Target, the N-terminal region of the bifunctional DNA primase/polymerase from Amycolatopsis tolypomycina: MRGPALKPSRGNLAMPIAASRHRTESLLDAAVAYAELGWPVLPGPVCDGLASWHPVTVEPLGCCEPTADDEQATTDLTVIAEWWALYPRIILTAVGELFDVLRVPTPAASQITGLMSLPVGPVALAADGVRFFIERGAALAPELTKVHGVELLRPGGLTPLPPSRVKPGVVSWWISPTATKGRLGDAVRIQAALIEFMRAGTHARTTNPGRRDGEPVGRA

Starting minibinder: MSIYQEYLRLSDEFQDLIAKIYDSGDGSDAELIKQAMAIKDRRFELTVEYVSNPNFAKLEREA

Folding the sequences together gives this model.
């Protein structure tokens, strides 16, 4: 009989010990690297890409729910080493203190992330869209406030960082903050490019419908 | 070469180019940007496949 202990949230506990330890070590290494950039981190649940749960109680949790007693994100390496000592917990970072985060649908992001058009800063991809890490103080342009899939994440909110597994899938850097030397994206220019893409897409729907498949944009 | 191996290769190459572009203050920026632009779309596509693939553990094991 499958009891509560056999719920999908415990799938990672059945993994080979070496594979689980490797993932935990990779998350620790990443968390340390973020802290060294001055990015505060906080541990979330354990996640296998399909389900997420508290590492101790095995209670189902959302991917962005913190699982540390002190819910303060930190750059303290001693604390981080303790947080990632045993479990492959999601790496969360706090939005609004060092950077803001603009989430954009993948097709739009593919068009506006060209190096020729704007300084984009670090860019993370996940199944639910593309996250641009941008300089603080951004306001969402009026043209974007009602666009599905576009969101300026709330200050104080938490967002997962690579190489965390999330529901569904994983978060990965297209452009890492290490590559940008900690430089962040320009919120005004990124939003302007997005608005221009939307205008061109609307115009292209009426005059050039074949354009949709000409770019390597996100298909999921 | 597998899709995962291509992703790893292009990921390393692209991150290195970006790092050089961000470090650069010399006249070679145009060439570095041209190289990055040549691979950026394929690298983006591979990253989308990687993050969205429900069998990403299988892709990692095949590498």
């Amino acid at each position: 009989m499958r009891g509560p202990a056999l719920k999908p949230s415990r799938g990672n506990l059945a993994m080979p010990i070496a594979a689980s330890r490797h993932r935990t070590e990779s998350l620790l290494d990443a968390a340390v690297a973020y802290a060294e950039l001055g990015w505060p981190v906080l541990p979330g649940p354990v996640c296998d890409g399909l389900a997420s749960w508290h590492p101790v109680t095995v209670e189902p949790l959302g991917c962005c729910e913190p699982t540390a007693d002190d819910e303060q994100a930190t750059t303290d390496l001693t604390v981080i080493a303790e947080w990632w000592a045993l479990y492959p917990r999601i790496i969360l970072t706090a939005v609004g203190e060092l950077f803001d985060v603009l989430r954009v649908p993948t097709p739009a992001a593919s068009q506006i992330t060209g190096l020729m058009s704007l300084p984009v800063g670090p860019v993370a991809l996940a199944a639910d869209g593309v996250r641009f890490f941008i300089e603080r103080g951004a306001a969402l342009a009026p043209e974007l406030t009602k666009v599905h899939g576009v969101e300026l994440l709330r200050p104080g909110g938490l967002t997962p960082l690579p190489p965390s597994r999330v529901k569904p899938g994983v978060v990965s850097w297209w452009i890492s903050p290490t590559a940008t030397k900690g430089r962040l994206g320009d919120a005004v220019r990124i939003q302007a490019a997005l608005i221009e893409f939307m205008r061109a897409g609307t115009h292209a729907r009426t005059t050039n419908p074949g354009r949709r498949d000409g770019e390597p944009v996100g298909r999921a | 070469m597998s899709i995962y191996q291509e992703y790893l290769r292009l990921s390393d190459e692209f991150q290195d180019l970006i790092a050089k572009i961000y470090d650069s203050g010399d006249g070679s920026d145009a060439e570095l940007i041209k190289q990055a632009m040549a691979i950026k779309d394929r690298r983006f596509e591979l990253t989308v496949e990687y993050v969205s693939n429900p069998n990403f553990a299988k892709l990692e094991r095949e590498a």

The complexes described here are models, and every binding outcome is a prediction drawn from them rather than a measurement.

## Trial 1: Y7R, Q15M, A57Q, E60R

With these four edits, predicted binding deteriorates sharply from the starting design. The variant has no dependable placement on the target. Originally, binder Y7 hydrogen-bonds to target S172, binder Q15 to the backbone of target W174 and S176, and binder E60 forms a salt bridge with target R165, which binder A57 only grazes. Methionine cannot replace glutamine's hydrogen bonds, and arginine would face a like charge, but no single edit can be blamed.

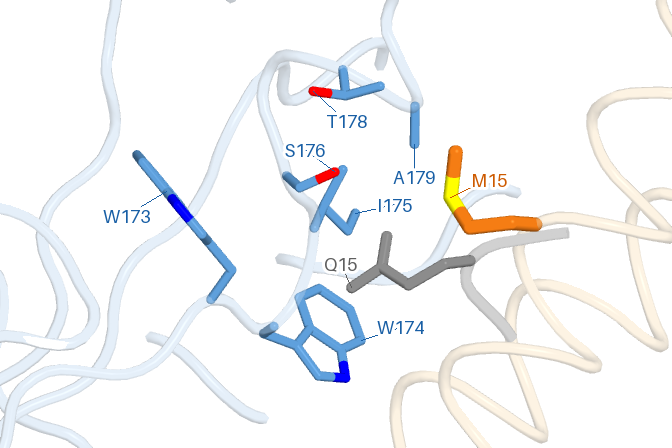
Q15M, overlaid on the earlier pose near target W174, I175 and S176, with the old side chain gray, the new one orange and target residues blue. Throughout, dashed lines are the polar contacts of just the one model drawn; the discussion ignores those that don't recur across predictions.

## Trial 2: I18L

The modelled interaction of the I18L variant loses strength against the best design so far. In the binder's first helix, I18 rests against target L115, I175 and A179, whereas leucine reaches only I175. Binder F14 also loses target I175, and new contacts from binder K40 and V51 do not compensate. Isoleucine's branching seems to fit this hydrophobic patch better.

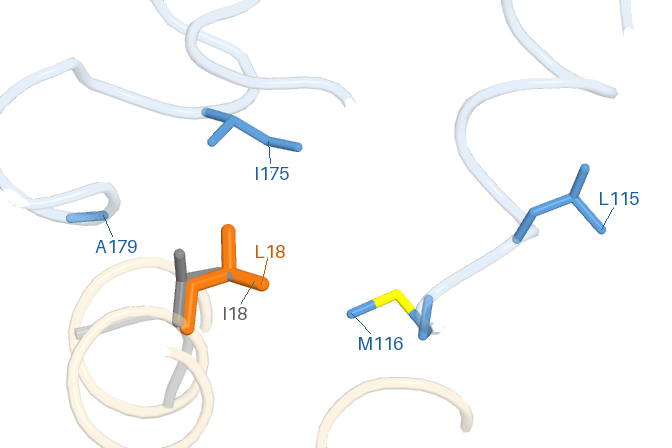
I18L beside target L115, I175 and A179.

## Trial 3: A19V, E60S

Given A19V and E60S, the variant is expected to fall short of the best design so far. Valine keeps alanine's contact with target A179, while serine in the binder's loop gives up the salt bridge to target R165. That lost charge pair is a plausible cause, though the edits are not tested separately.

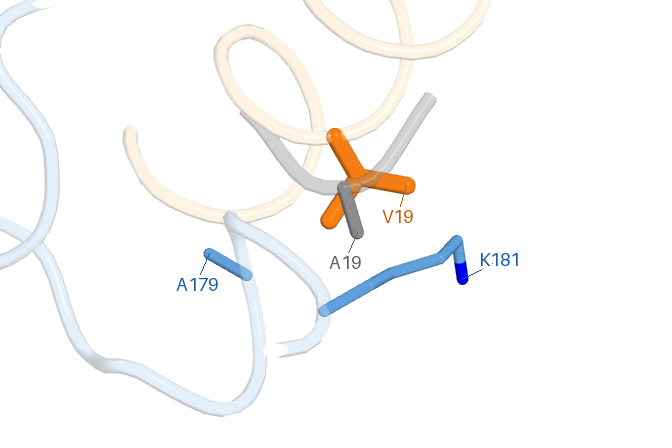
A19V beside target A179 and K181.

## Trial 4: R43M

The R43M complex is predicted to hold together far less tightly than the best design so far. From the binder's second helix, R43 lies against target W174 and hydrogen-bonds to the backbone of target W173 and W174. With methionine, no reliable binding arrangement emerges. Nonpolar bulk alone apparently cannot satisfy this stretch of target strand.

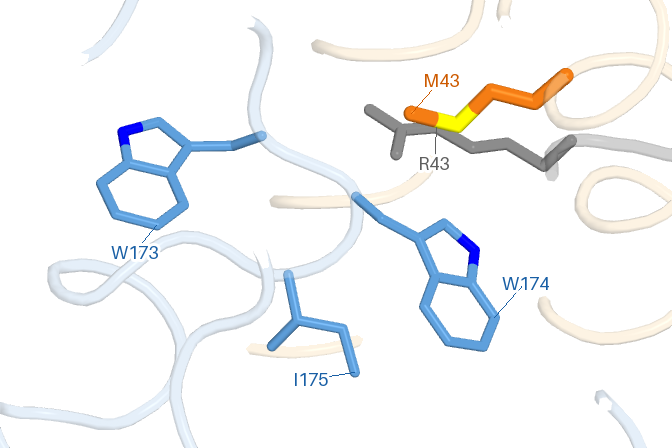
R43M beside target W173, W174 and I175.

## Trial 5: Y22K

Consider Y22K: relative to the best design so far, computed affinity is greatly lowered. Binder Y22 lies against target T180 and R183, while the lysine variant cannot be placed with confidence. Lysine lacks the broad ring and brings positive charge near target K181 and R183, either of which could hurt.

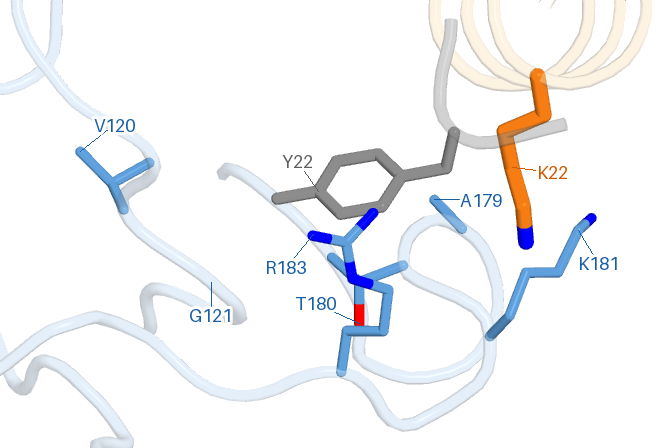
Y22K, overlaid on the earlier pose near target T180, K181 and R183.

## Trial 6: F14L

With F14L, predicted binding deteriorates severely relative to the best design so far. Binder F14 nestles against target W174 and I175, and the leucine variant finds no convincing position. Leucine is also hydrophobic, so the site probably needs the size or flat face of the ring.

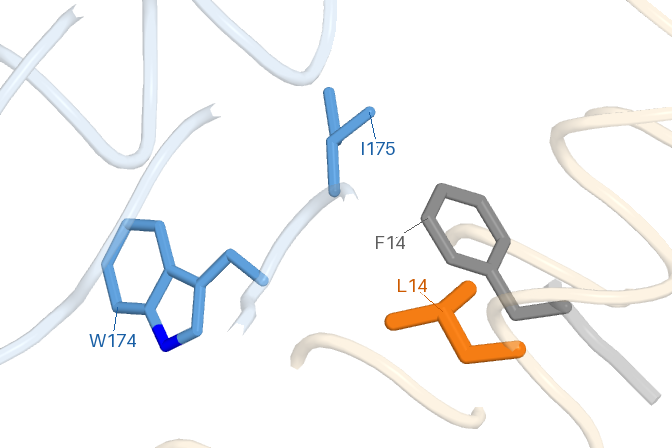
F14L beside target W174 and I175.

## Trial 7: Q15L, A19S, K40Y, F44I

This variant's modelled interaction loses a great deal of strength against the best design so far. Its placement is too uncertain to read contacts from. Beforehand, binder A19 touches target A179, binder K40 touches target G114, and binder F44 covers a patch including target A109, L125 and W174. Shrinking F44 or removing the hydrogen-bonding amide of binder Q15 could each be costly, but the effects cannot be separated.

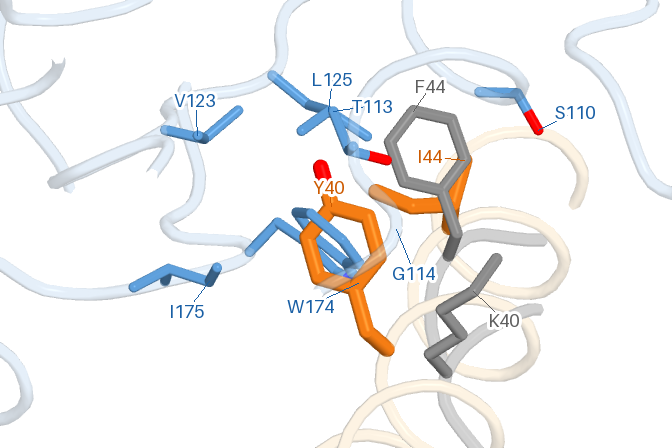
F44I and K40Y, overlaid on the earlier pose near target T113, G114, L125 and W174.

## Trial 8: K40P, V51I

Given K40P and V51I, the variant is expected to fall far short of the best design so far. Proline loses lysine's contact with target G114 and may distort the binder's second helix. Isoleucine retains valine's contacts with target L125, A126 and V170 and adds a main-chain hydrogen bond to V170. However, neither it nor binder Y50 now lies against target S172. Either edit could be responsible.

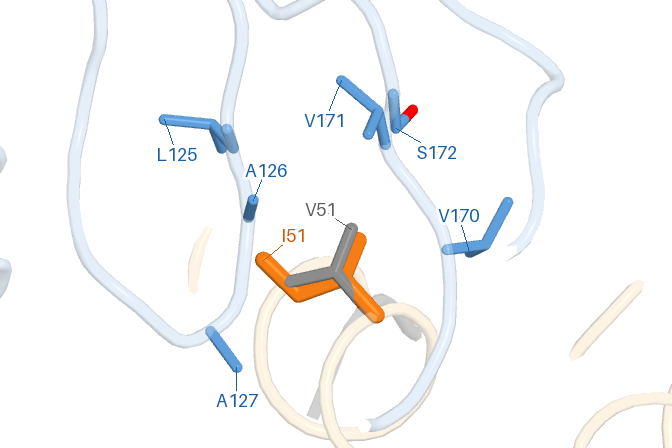
V51I beside target L125, A126, V170 and S172.

## Trial 9: A19S, K40N

The complex with A19S and K40N is predicted to be tighter than the best design so far. Serine keeps the contact with target A179 and adds a hydrogen bond to target K181. Asparagine trades lysine's contact with target G114 for packing and a hydrogen bond with target W174. Binder M37 and D41 also engage target T113. Short polar side chains appear to suit both sites, though the credit cannot be divided. Both edits are carried forward.

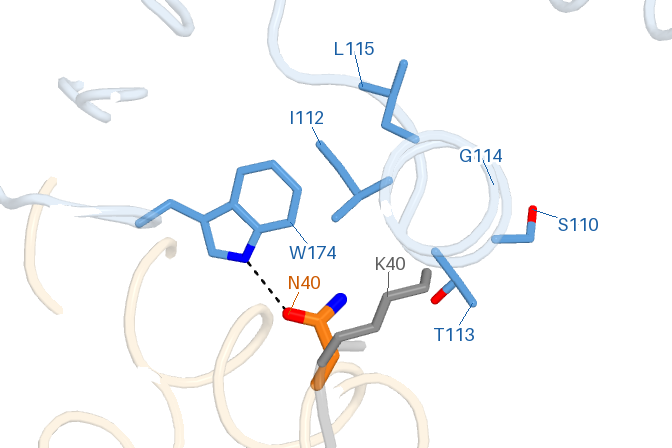
K40N beside target T113, G114 and W174.

## Trial 10: Q15N

Consider Q15N: relative to the best design so far, predicted affinity is much lower. Asparagine keeps the hydrogen bonds to the backbone of target W174 and S176, adds another to S176, and shifts its packing from target I175 and S176 to A179. Meanwhile, binder F14 loses its packing and binder N40 its hydrogen bond with target W174. The shorter side chain may keep its own bonds at its neighbors' expense.

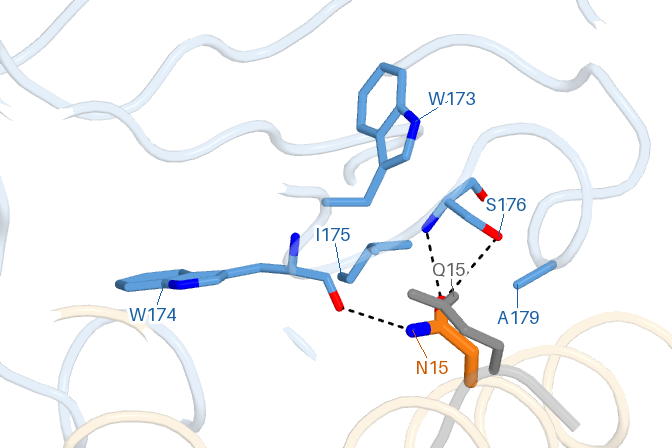
Q15N beside target W174, I175, S176 and A179.

## Trial 11: R43Y

With R43Y, predicted binding improves on the best design so far. Like arginine, tyrosine hydrogen-bonds to the backbone of target W173 and W174 and lies against W174. Elsewhere, binder Q15 exchanges packing for an extra hydrogen bond to target S176, and binder N40 reaches target M116. These shifts do not clearly explain the gain, although a more rigid side chain may help. Taken with R43M, the result suggests that this position needs hydrogen bonding but not charge. R43Y is carried forward.

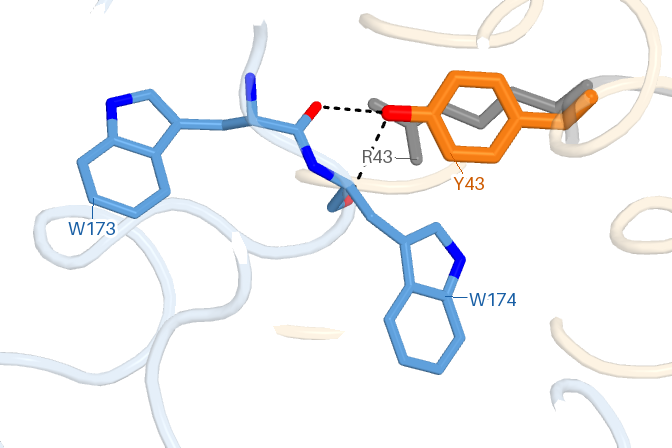
R43Y beside target W173 and W174.

## Trial 12: Y22F, T47R

This variant's modelled interaction loses much strength against the best design so far. By now, binder Y22 hydrogen-bonds to the backbone of target G121 and, through its own backbone, to target R183. Phenylalanine keeps the packing against target T180 and R183 but loses both bonds. Arginine retains threonine's contact with target L125 and adds hydrogen bonds to target S172 and W173, yet binder Y7 loses its bond to S172. Both the missing hydroxyl and crowding by arginine are possible causes.

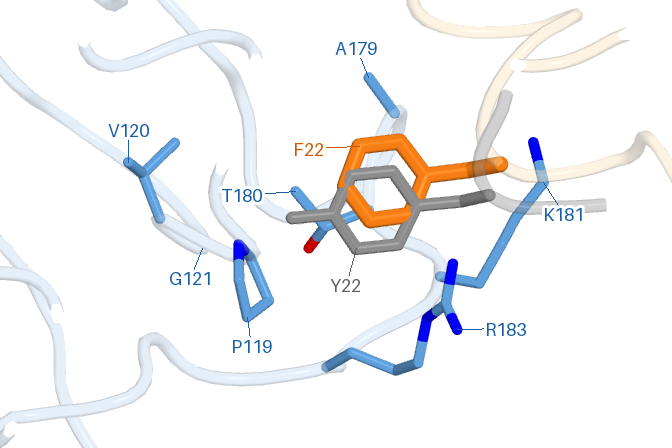
Y22F beside target G121, T180 and R183.

## Trial 13: Y7E, Y22R, F44H, A57L

Given these edits, the variant is expected to fall far below the best design so far. No trustworthy binding arrangement emerges. Binder A57 has little contact to lose, but Y7, Y22 and F44 are all interface aromatics. Arginine again puts positive charge near target R183, and histidine brings polarity to the largely hydrophobic patch around target I112, L125 and W174. Their separate effects are unknown.

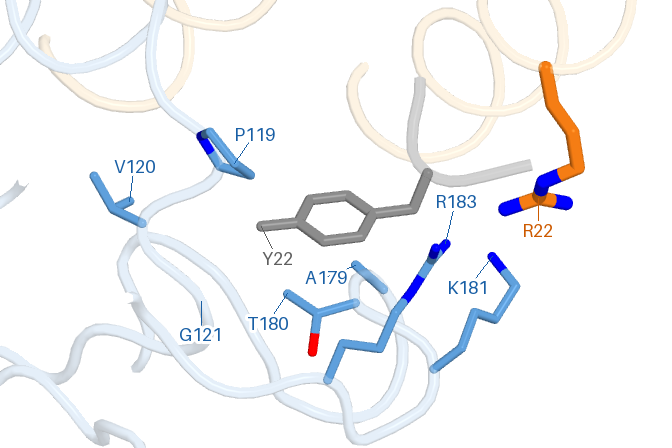
Y22R, overlaid on the earlier pose near target G121, T180 and R183.

## Trial 14: I18A, I33V, V48A, E60K

The complex with these edits is predicted to be far weaker than the best design so far. Alanine at binder position 18 loses target I175 and only brushes A179, while I33V and V48A trim already faint contacts. E60K removes the salt bridge to target R165. The binder shifts, and its F44 comes off target W174. Lost hydrophobic bulk and the reversed charge may both contribute.

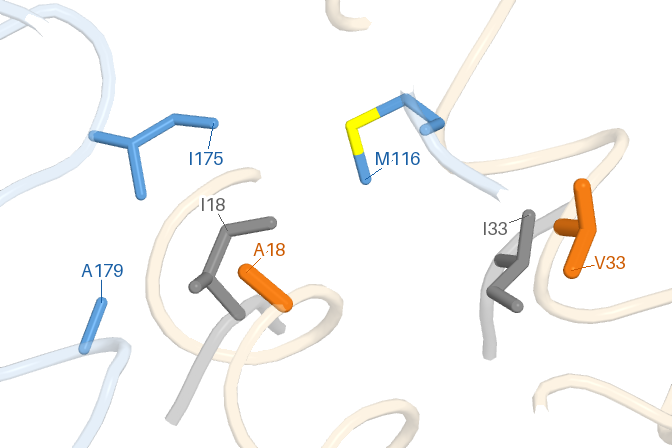
I18A and I33V beside target M116, I175 and A179.

## Trial 15: S11K, D29R, D41P, A57D

Consider S11K, D29R, D41P and A57D: relative to the best design so far, predicted affinity is raised. Lysine reaches target S172 with a hydrogen bond, where serine had no lasting contact. Proline gives up aspartate's hydrogen bond to target T113 and only skims A109 and T113. Binder R29 and D57 make no persistent contact with the target. The lysine bond is the most visible gain, but no edit is isolated, and the contacts do not explain why proline is tolerated. All four edits are carried forward.

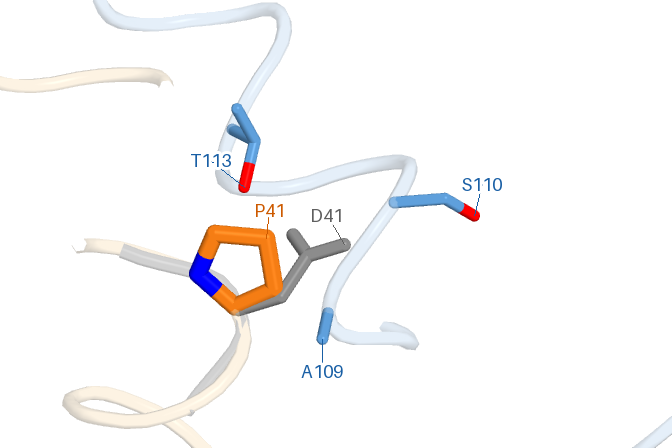
D41P beside target A109, S110 and T113.

The best design overall carries S11K, A19S, D29R, K40N, D41P, R43Y and A57D. It is predicted to bind far better than the start, with a confidently modelled interface.

Final design: MSIYQEYLRLKDEFQDLISKIYDSGDGSRAELIKQAMAINPRYFELTVEYVSNPNFDKLEREA

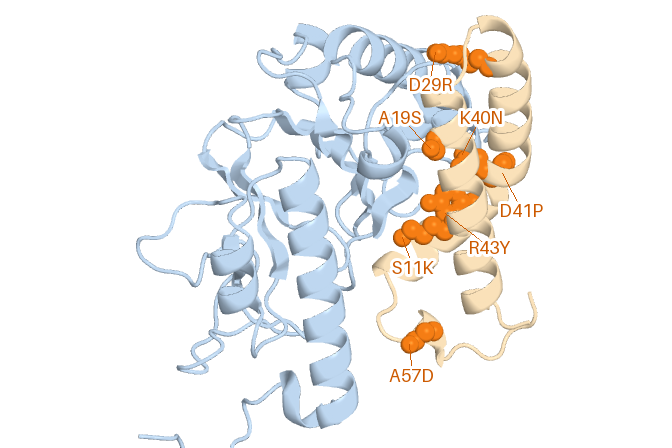
The whole final complex, with the target pale blue, the binder pale orange and side chains that differ from the start as orange spheres.

## What this target wants from a binder

The predictions favor a binder that surrounds target W174 and I175 with well-fitted side chains: aromatic F14, branched I18 and, on less direct evidence, F44. They also favor hydrogen bonds to the target backbone from W173 to S176, supplied by glutamine at binder position 15 and by tyrosine, in preference to arginine, at 43. Binder Y22 offers both a ring for target T180 and R183 and a hydroxyl for target G121.

Around this core, the favored design has short polar residues at binder positions 19 and 40. Binder Y7 and K11 hydrogen-bond to target S172, binder D23 pairs with target K181, and binder V51 lies against target L125 and V170. Every variant replacing binder E60 fares worse, but none isolates it, and its salt bridge is not among the final contacts.

The predictions argue against leucine at binder positions 14 and 18, a shorter amide at 15, methionine at 43 and positive charge at 22. Even conservative edits can be costly here, so judge each new contact alongside what its neighbors lose.